Scientist: The target is a bacterial (S)-ureidoglycine aminohydrolase cupin domain-containing protein: MSDSTPAIRLERDLSPARRAELGVEGWPLWKDAVGSRTLTVDAAEHSYLLDGSVTLTPEGGAPVTAARGDLVVIPAGACRWEVHAAVRRHYRSEALTPACCIL

The starting minibinder is: SLAAVHFLMSRLLNEAKTDADKARVARELRRIIERSAQIVVHYLRRRFKNFSPDNQAETIAFFSKNLGEFPEIADILRELQ

In silico complex, binder last:
């Protein structure tokens, strides 16, 4: 068994203090329509859901369902997205951090 | 920075409603490209494949129309298509 199996981290119903601590309202907005598709990301992504509902299943991992008010951290790799109600989210990606892109 | 480009792409694809909104995004992206086109090229190379088909089409159309005179932009658009 892999001891580094990818998993979605879920933090439910973030308090205002927790949102401020993380700075989620400064992350760019993104929208995801109802439907399903698999996305492959090259670094972990943090998403705070403003609206909607989605079930996220990382390849080889367990599904997690997130909704309005929840924060998810999606690991690098392939992840199936099943959007049940159109999602609006604030999200950031570690792939967009300056350290790996300053050259 | 890549984060700045991502904010501008968020505005383009998820918030812009009018041609004026898109023109403002184009002006800001132009300023970034004039300082370093490679930042925009790196962003597109890393993120474009994960855009929805509608967002991919809009991205191609937007950059072709508004920023296509920059050789680095013309090159990345050919690569992505």
């Amino acid at each position: 068994m892999s001891d580094s199996t990818p998993a979605i981290r879920l933090e439910r119903d973030l308090s205002p203090a927790r949102r401020a601590e993380l700075g989620v309202e400064g992350w760019p907005l993104w929208k995801d329509a109802v439907g399903s598709r698999t996305l492959t990301v090259d670094a972990a992504e943090h998403s705070y859901l403003l609206d909607g509902s989605v079930t996220l299943t990382p390849e080889g991992g367990a599904p997690v369902t997130a909704a309005r008010g929840d924060l998810v951290v999606i690991p690098a790799g392939a992840c199936r997205w099943e959007v049940h109600a159109a999602v609006r989210r604030h999200y950031r990606s570690e792939a967009l951090t300056p350290a790996c892109c300053i050259l | 920075s890549l984060a700045a480009v991502h904010f501008l792409m968020s505005r383009l694809l998820n918030e812009a409603k009018t041609d004026a909104d898109k023109a403002r995004v184009a002006r800001e992206l132009r300023r970034i490209i004039e300082r370093s086109a490679q930042i925009v090229v790196h962003y597109l190379r890393r993120r474009f494949k994960n855009f929805s088909p509608d967002n991919q089409a809009e991205t191609i159309a937007f950059f072709s129309k508004n920023l296509g005179e920059f050789p680095e932009i013309a090159d990345i658009l050919r690569e992505l298509q």

Colleague: All structures and binding changes here are computed predictions, not lab measurements.

Scientist: For the first step, is S10→V/N14→D/N50→H a gain or a loss for binding?

Colleague: A large predicted loss, so the start remains the reference. In the binder's first helix, S10 hydrogen-bonds to the backbone of target L29, and N14 to that of L29 and K31. Binder N50, in the third helix, bonds to target R37 and T40. Valine and aspartate side chains cannot donate hydrogen bonds, which may matter, but the variant has no reliable pose and no single mutation can be blamed.

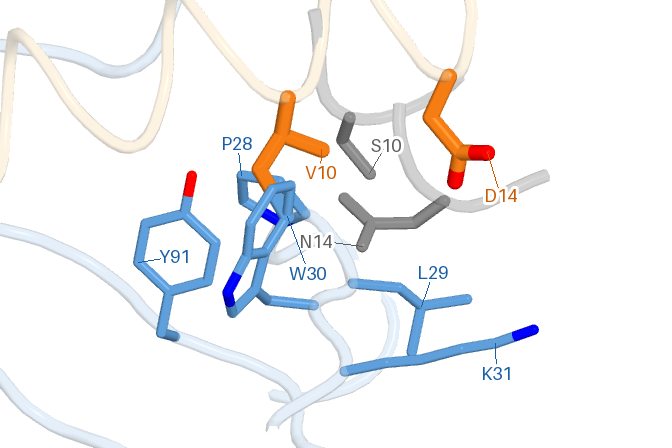
S10→V and N14→D beside target P28, L29, W30 and K31, with old side chains gray, new ones orange and target residues blue. Each close-up shows one of several predicted models, with close polar atoms joined by dashes; a bond that most other predictions lack is treated as absent in the text.

Scientist: Does N14→Q/Y43→K/S52→K make the association less stable?

Colleague: Yes, far less in the prediction, which cannot place the binder with confidence. Glutamine may overreach N14's backbone partners, while lysine replaces the Y43 ring that rests on target L96. Binder S52 only grazes target R37, but a lysine there could repel it.

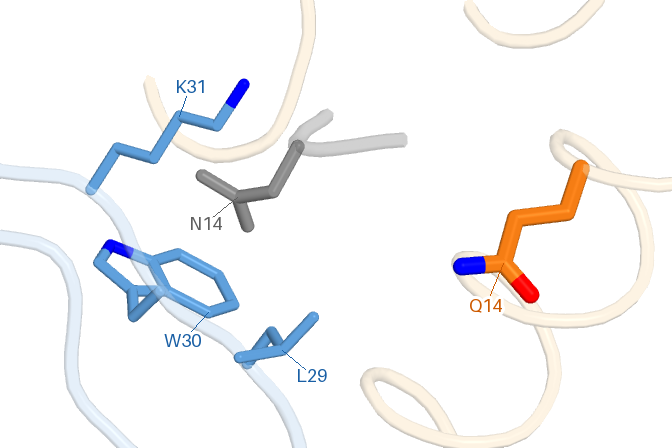
N14→Q, overlaid on the reference pose, near target L29, W30 and K31.

Scientist: Is E15→V/N50→V/S52→D worth pursuing?

Colleague: No, it is predicted to bind much worse, with no dependable pose. Binder E15 lies against target L29, and valine may be too short for that. Valine also lacks the amide with which N50 bonds to the backbone of target T40. Any attraction between the new aspartate and target R37 seems not to compensate.

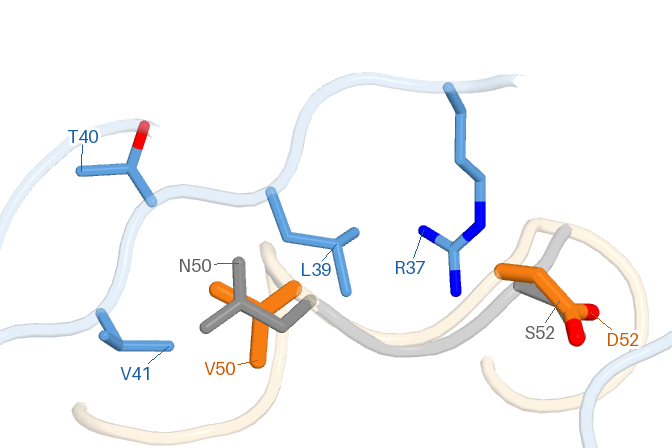
N50→V and S52→D, overlaid on the reference pose, near target R37, L39, T40 and V41.

Scientist: Tell me whether S10→T/L13→F/N55→R affects binding.

Colleague: It seems to: predicted binding weakens sharply and the pose becomes uncertain. Binder S10 and L13 sit against target W30, and N55 just brushes it. All three replacements are larger, so crowding around that tryptophan is plausible.

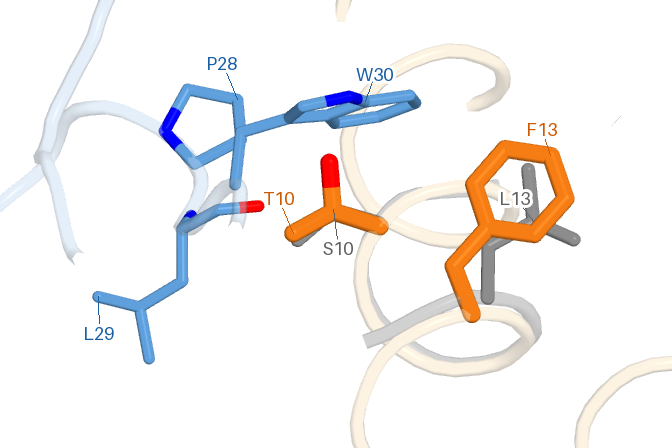
S10→T and L13→F, overlaid on the reference pose, near target P28, L29 and W30.

Scientist: If I drop N14→D/R46→L/F51→E from the panel, do I miss a better binder?

Colleague: No, predicted binding declines steeply, leaving no credible pose. Besides changing N14, this removes the charge behind binder R46's salt bridge to target D42 and puts an acid where binder F51 meets target W30. Any of these could be responsible.

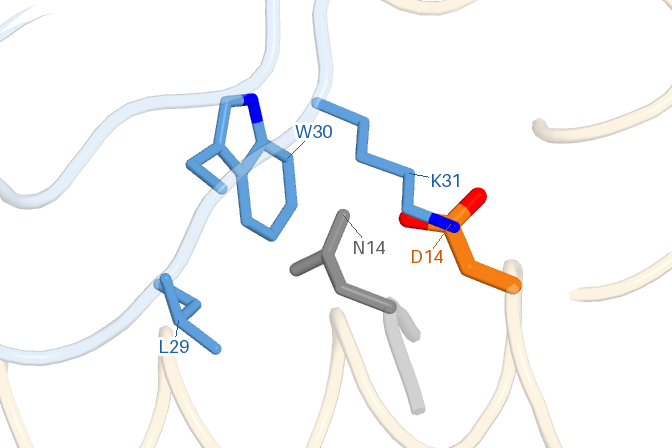
N14→D beside target L29, W30 and K31.

Scientist: Imagine a binder differing from the reference only by L13→F. How would its affinity compare?

Colleague: Much lower in the model, and its placement is unresolved. This mutation is therefore damaging even alone. Leucine fits against target W30, where a rigid ring may not have room.

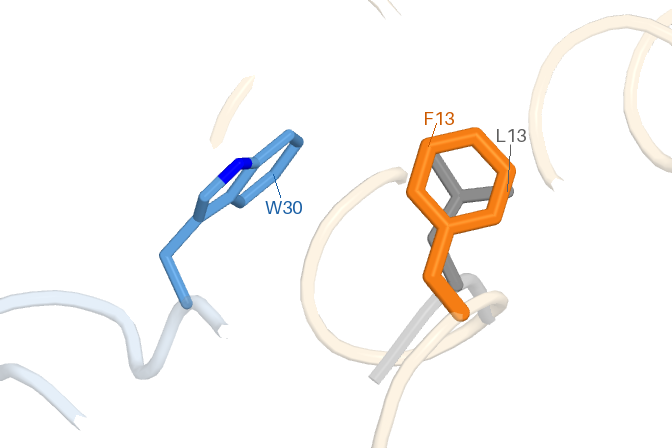
L13→F beside target W30.

Scientist: Is H6→D a gain or a loss?

Colleague: A large predicted gain, and it becomes the reference. In the first helix, histidine touched target P28, W30, Y91 and L96. Aspartate keeps to Y91 and L96 and adds a hydrogen bond to Y91, while binder R47 gives up its own bond to that tyrosine. A compact carboxylate probably suits the tyrosine hydroxyl better than the bulkier ring did.

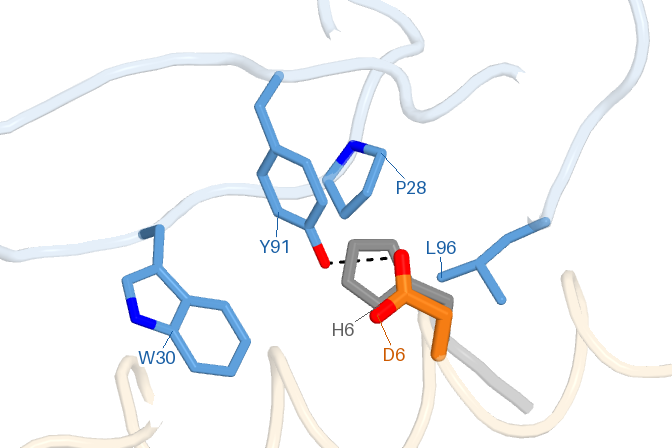
H6→D among target P28, W30, Y91 and L96.

Scientist: Does F7→R destabilize the association?

Colleague: Yes, the modelled association is far less stable, with no trustworthy pose. Binder F7 lies on target W27 and P28, and trading its ring for a flexible, charged chain may cost that nonpolar packing.

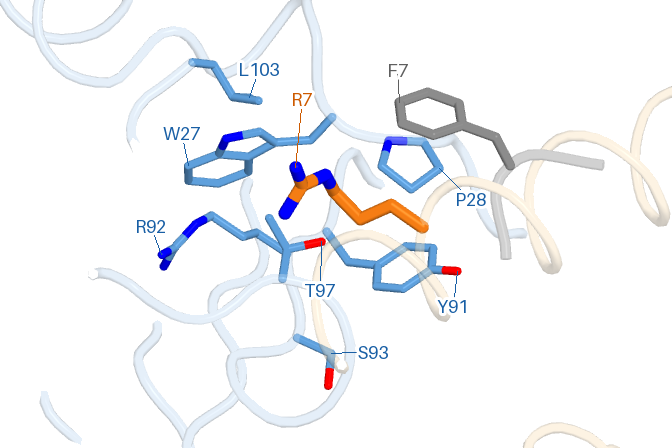
F7→R, overlaid on the reference pose, with target residues including W27 and P28.

Scientist: Is S10→A worth pursuing?

Colleague: Not for binding; the prediction is about unchanged, so S10 stays. Alanine still touches target W30 but loses the hydrogen bond to target L29. Elsewhere, binder A3 gains a backbone bond to target L96, and F7 leaves target W27. The hydroxyl looks dispensable, at least with a small replacement.

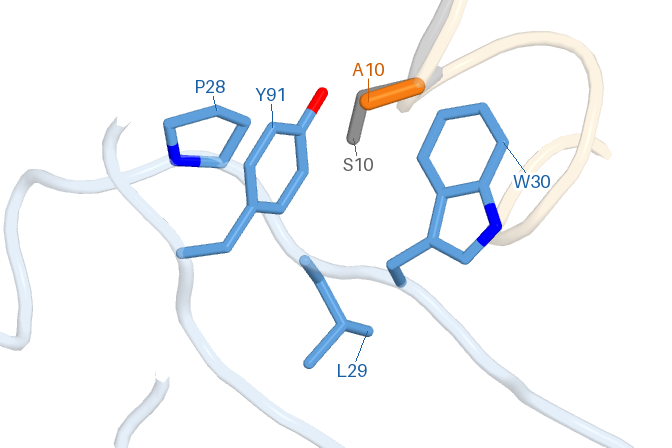
S10→A near target P28, L29, W30 and Y91.

Scientist: Does F7→R/Q38→L/D54→E affect binding?

Colleague: It seems to: predicted binding is much weaker and no clear pose emerges. Binder Q38 and D54 have no lasting contact with the target, and changing them does not offset the loss seen with F7→R alone.

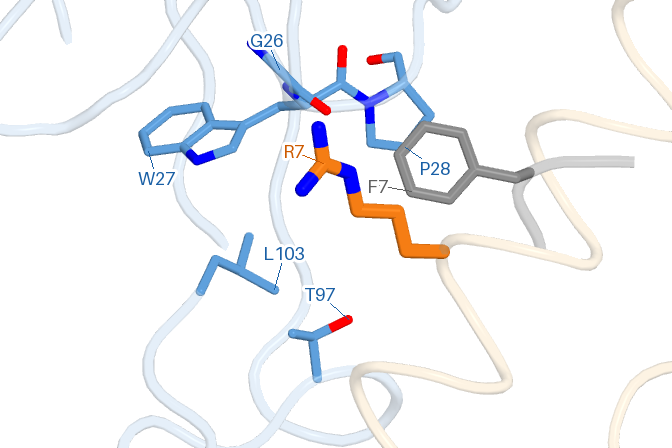
F7→R, overlaid on the reference pose, with target residues including G26, W27 and P28.

Scientist: Would dropping R47→H mean missing a better binder?

Colleague: No, predicted binding declines. From the third helix, R47 forms a salt bridge with target E45 and leans on target L96. Histidine, shorter and mostly neutral, loses the bridge and scarcely reaches L96. Binder Y43 also loses touch with L96, and F7 with target W27.

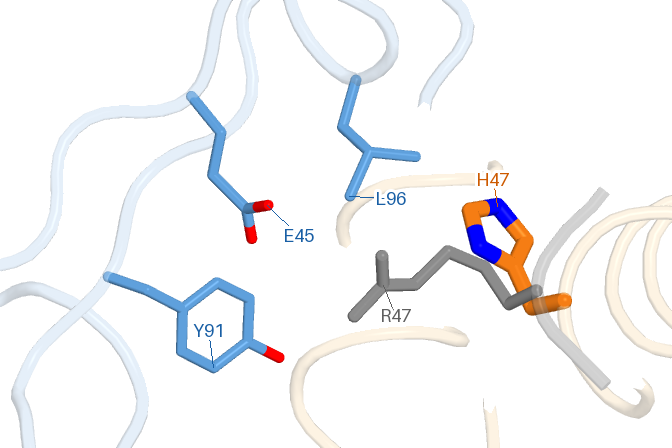
R47→H near target E45, Y91 and L96.

Scientist: With only L13→A, how would affinity compare with the reference?

Colleague: It is predicted to be far lower. Alanine still touches target W30, but binder N14's backbone bond to target K31 disappears, as does binder E15's contact with target L29. Leucine's bulk may keep this stretch of helix seated.

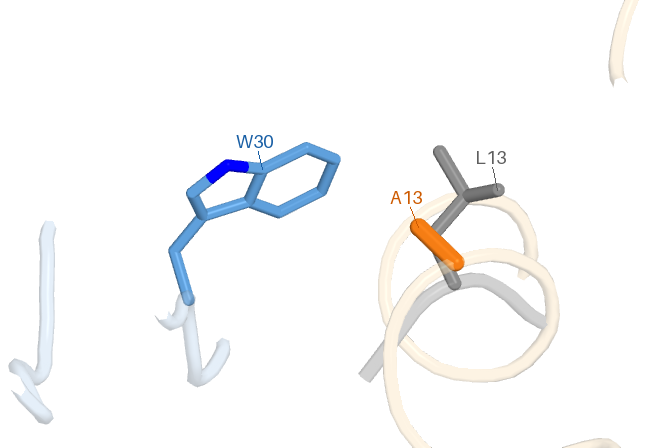
L13→A beside target W30.

Scientist: Is F7→R/K17→E/V25→I a gain or a loss?

Colleague: A predicted gain, and this is the new reference. Arginine exchanges F7's packing on target W27 and P28 for a hydrogen bond to the backbone of target G26, and binder A3 gains a backbone bond to target L96. Binder positions 17, in a loop, and 25, in the second helix, make no steady target contact before or after. Since F7→R alone did badly, one or both companions apparently matter, but the contacts don't show how.

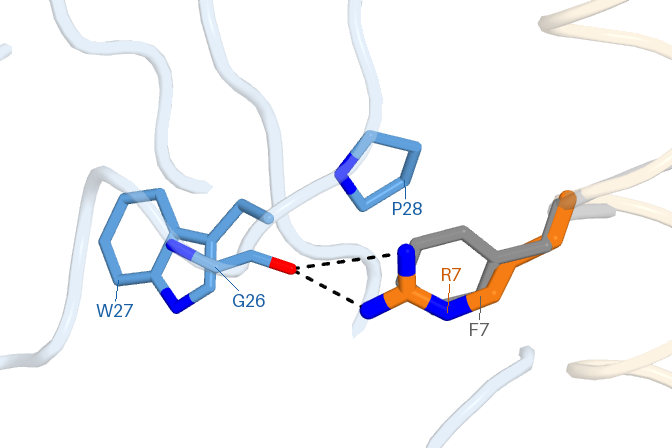
F7→R beside target G26, W27 and P28.

Scientist: Does R47→Q make the association less stable?

Colleague: Yes, much less by prediction, and the pose is in doubt. Glutamine is polar but cannot form a salt bridge with target E45. Together with the histidine result, that suggests this binder position needs a long, positive side chain.

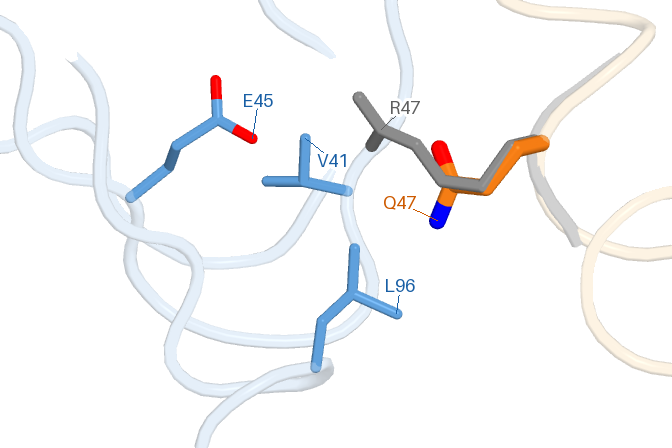
R47→Q, overlaid on the reference pose, near target V41, E45 and L96.

Scientist: Is L13→Y worth pursuing?

Colleague: No, it is expected to bind far worse, without a settled pose. Both aromatic replacements and alanine fare poorly, so the space beside target W30 seems to suit leucine's intermediate size.

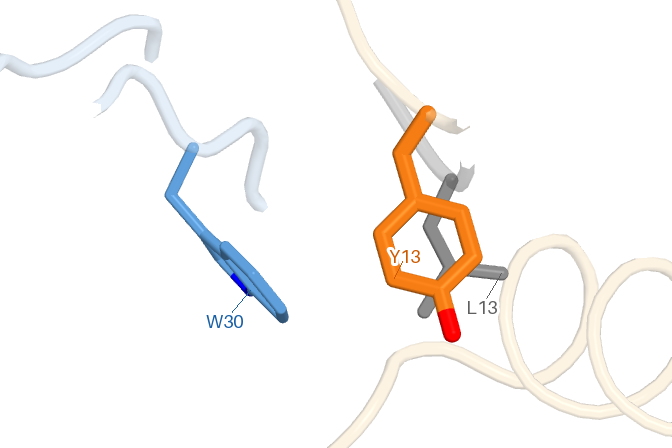
L13→Y beside target W30.

Scientist: Tell me whether N14→S affects binding.

Colleague: It seems to: predicted binding weakens. Serine still bonds to the backbone of target L29, and the binder's own backbone still bonds to target K31. But the side-chain bond to K31 is gone, and packing shifts from target W30 to L29. Asparagine's amide, both donor and acceptor, can probably span a stretch of backbone that serine cannot.

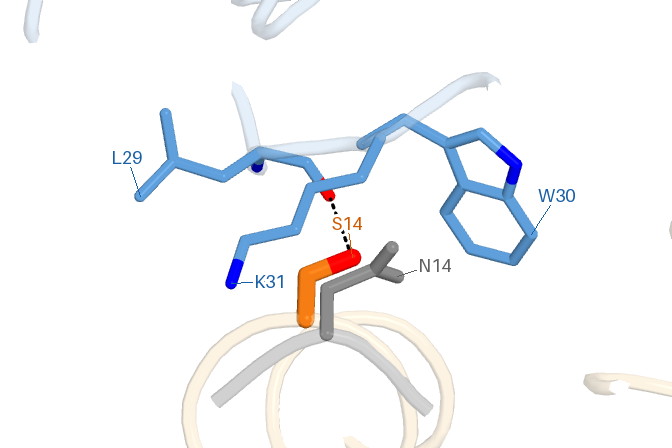
N14→S beside target L29, W30 and K31.

Scientist: If I drop M9→H, do I miss a better binder?

Colleague: No, predicted binding falls sharply, with no convincing pose. Binder M9, in the first helix, hardly touches target W30, so the contacts don't explain this.

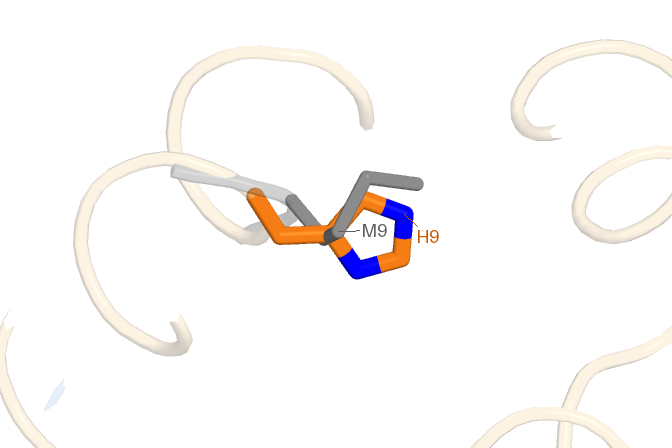
M9→H, with no target residue close enough to be drawn.

Scientist: Which design is best overall?

Colleague: The one carrying H6→D/F7→R/K17→E/V25→I, predicted to bind far better than the start, with a confidently modelled interface: SLAAVDRLMSRLLNEAETDADKARIARELRRIIERSAQIVVHYLRRRFKNFSPDNQAETIAFFSKNLGEFPEIADILRELQ

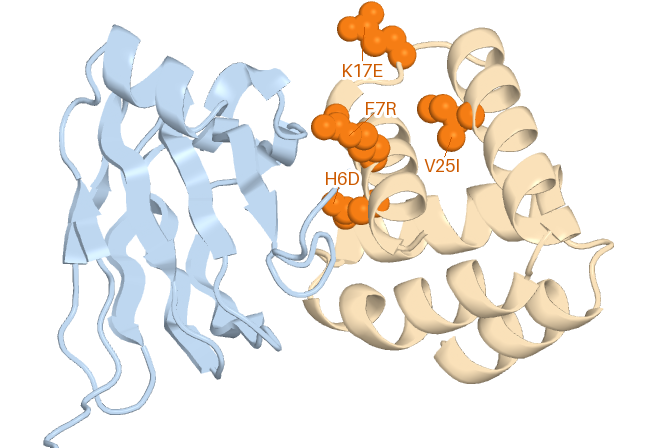
The final complex, with the target pale blue, the binder pale orange and the side chains that differ from the start as orange spheres.

Scientist: So what does this target want from a binder?

Colleague: Along the binder's first helix, the predictions favor aspartate at 6 to bond with target Y91, a small residue at 10 and leucine at 13 against target W30, and asparagine at 14 for the backbone of target L29 and K31. In the third helix, they favor arginine at 47 to pair with target E45.

The final model also has binder L2 and Y43 on target L96, R46 paired with target D42, N50 bonded to target R37 and T40, and F51 on target W30, though none of these was changed alone.

The predictions argue against aromatics or alanine at binder position 13, serine at 14, histidine at 9 and losing the charge at 47. Arginine at 7 is favored only in the design that also carries E17 and I25.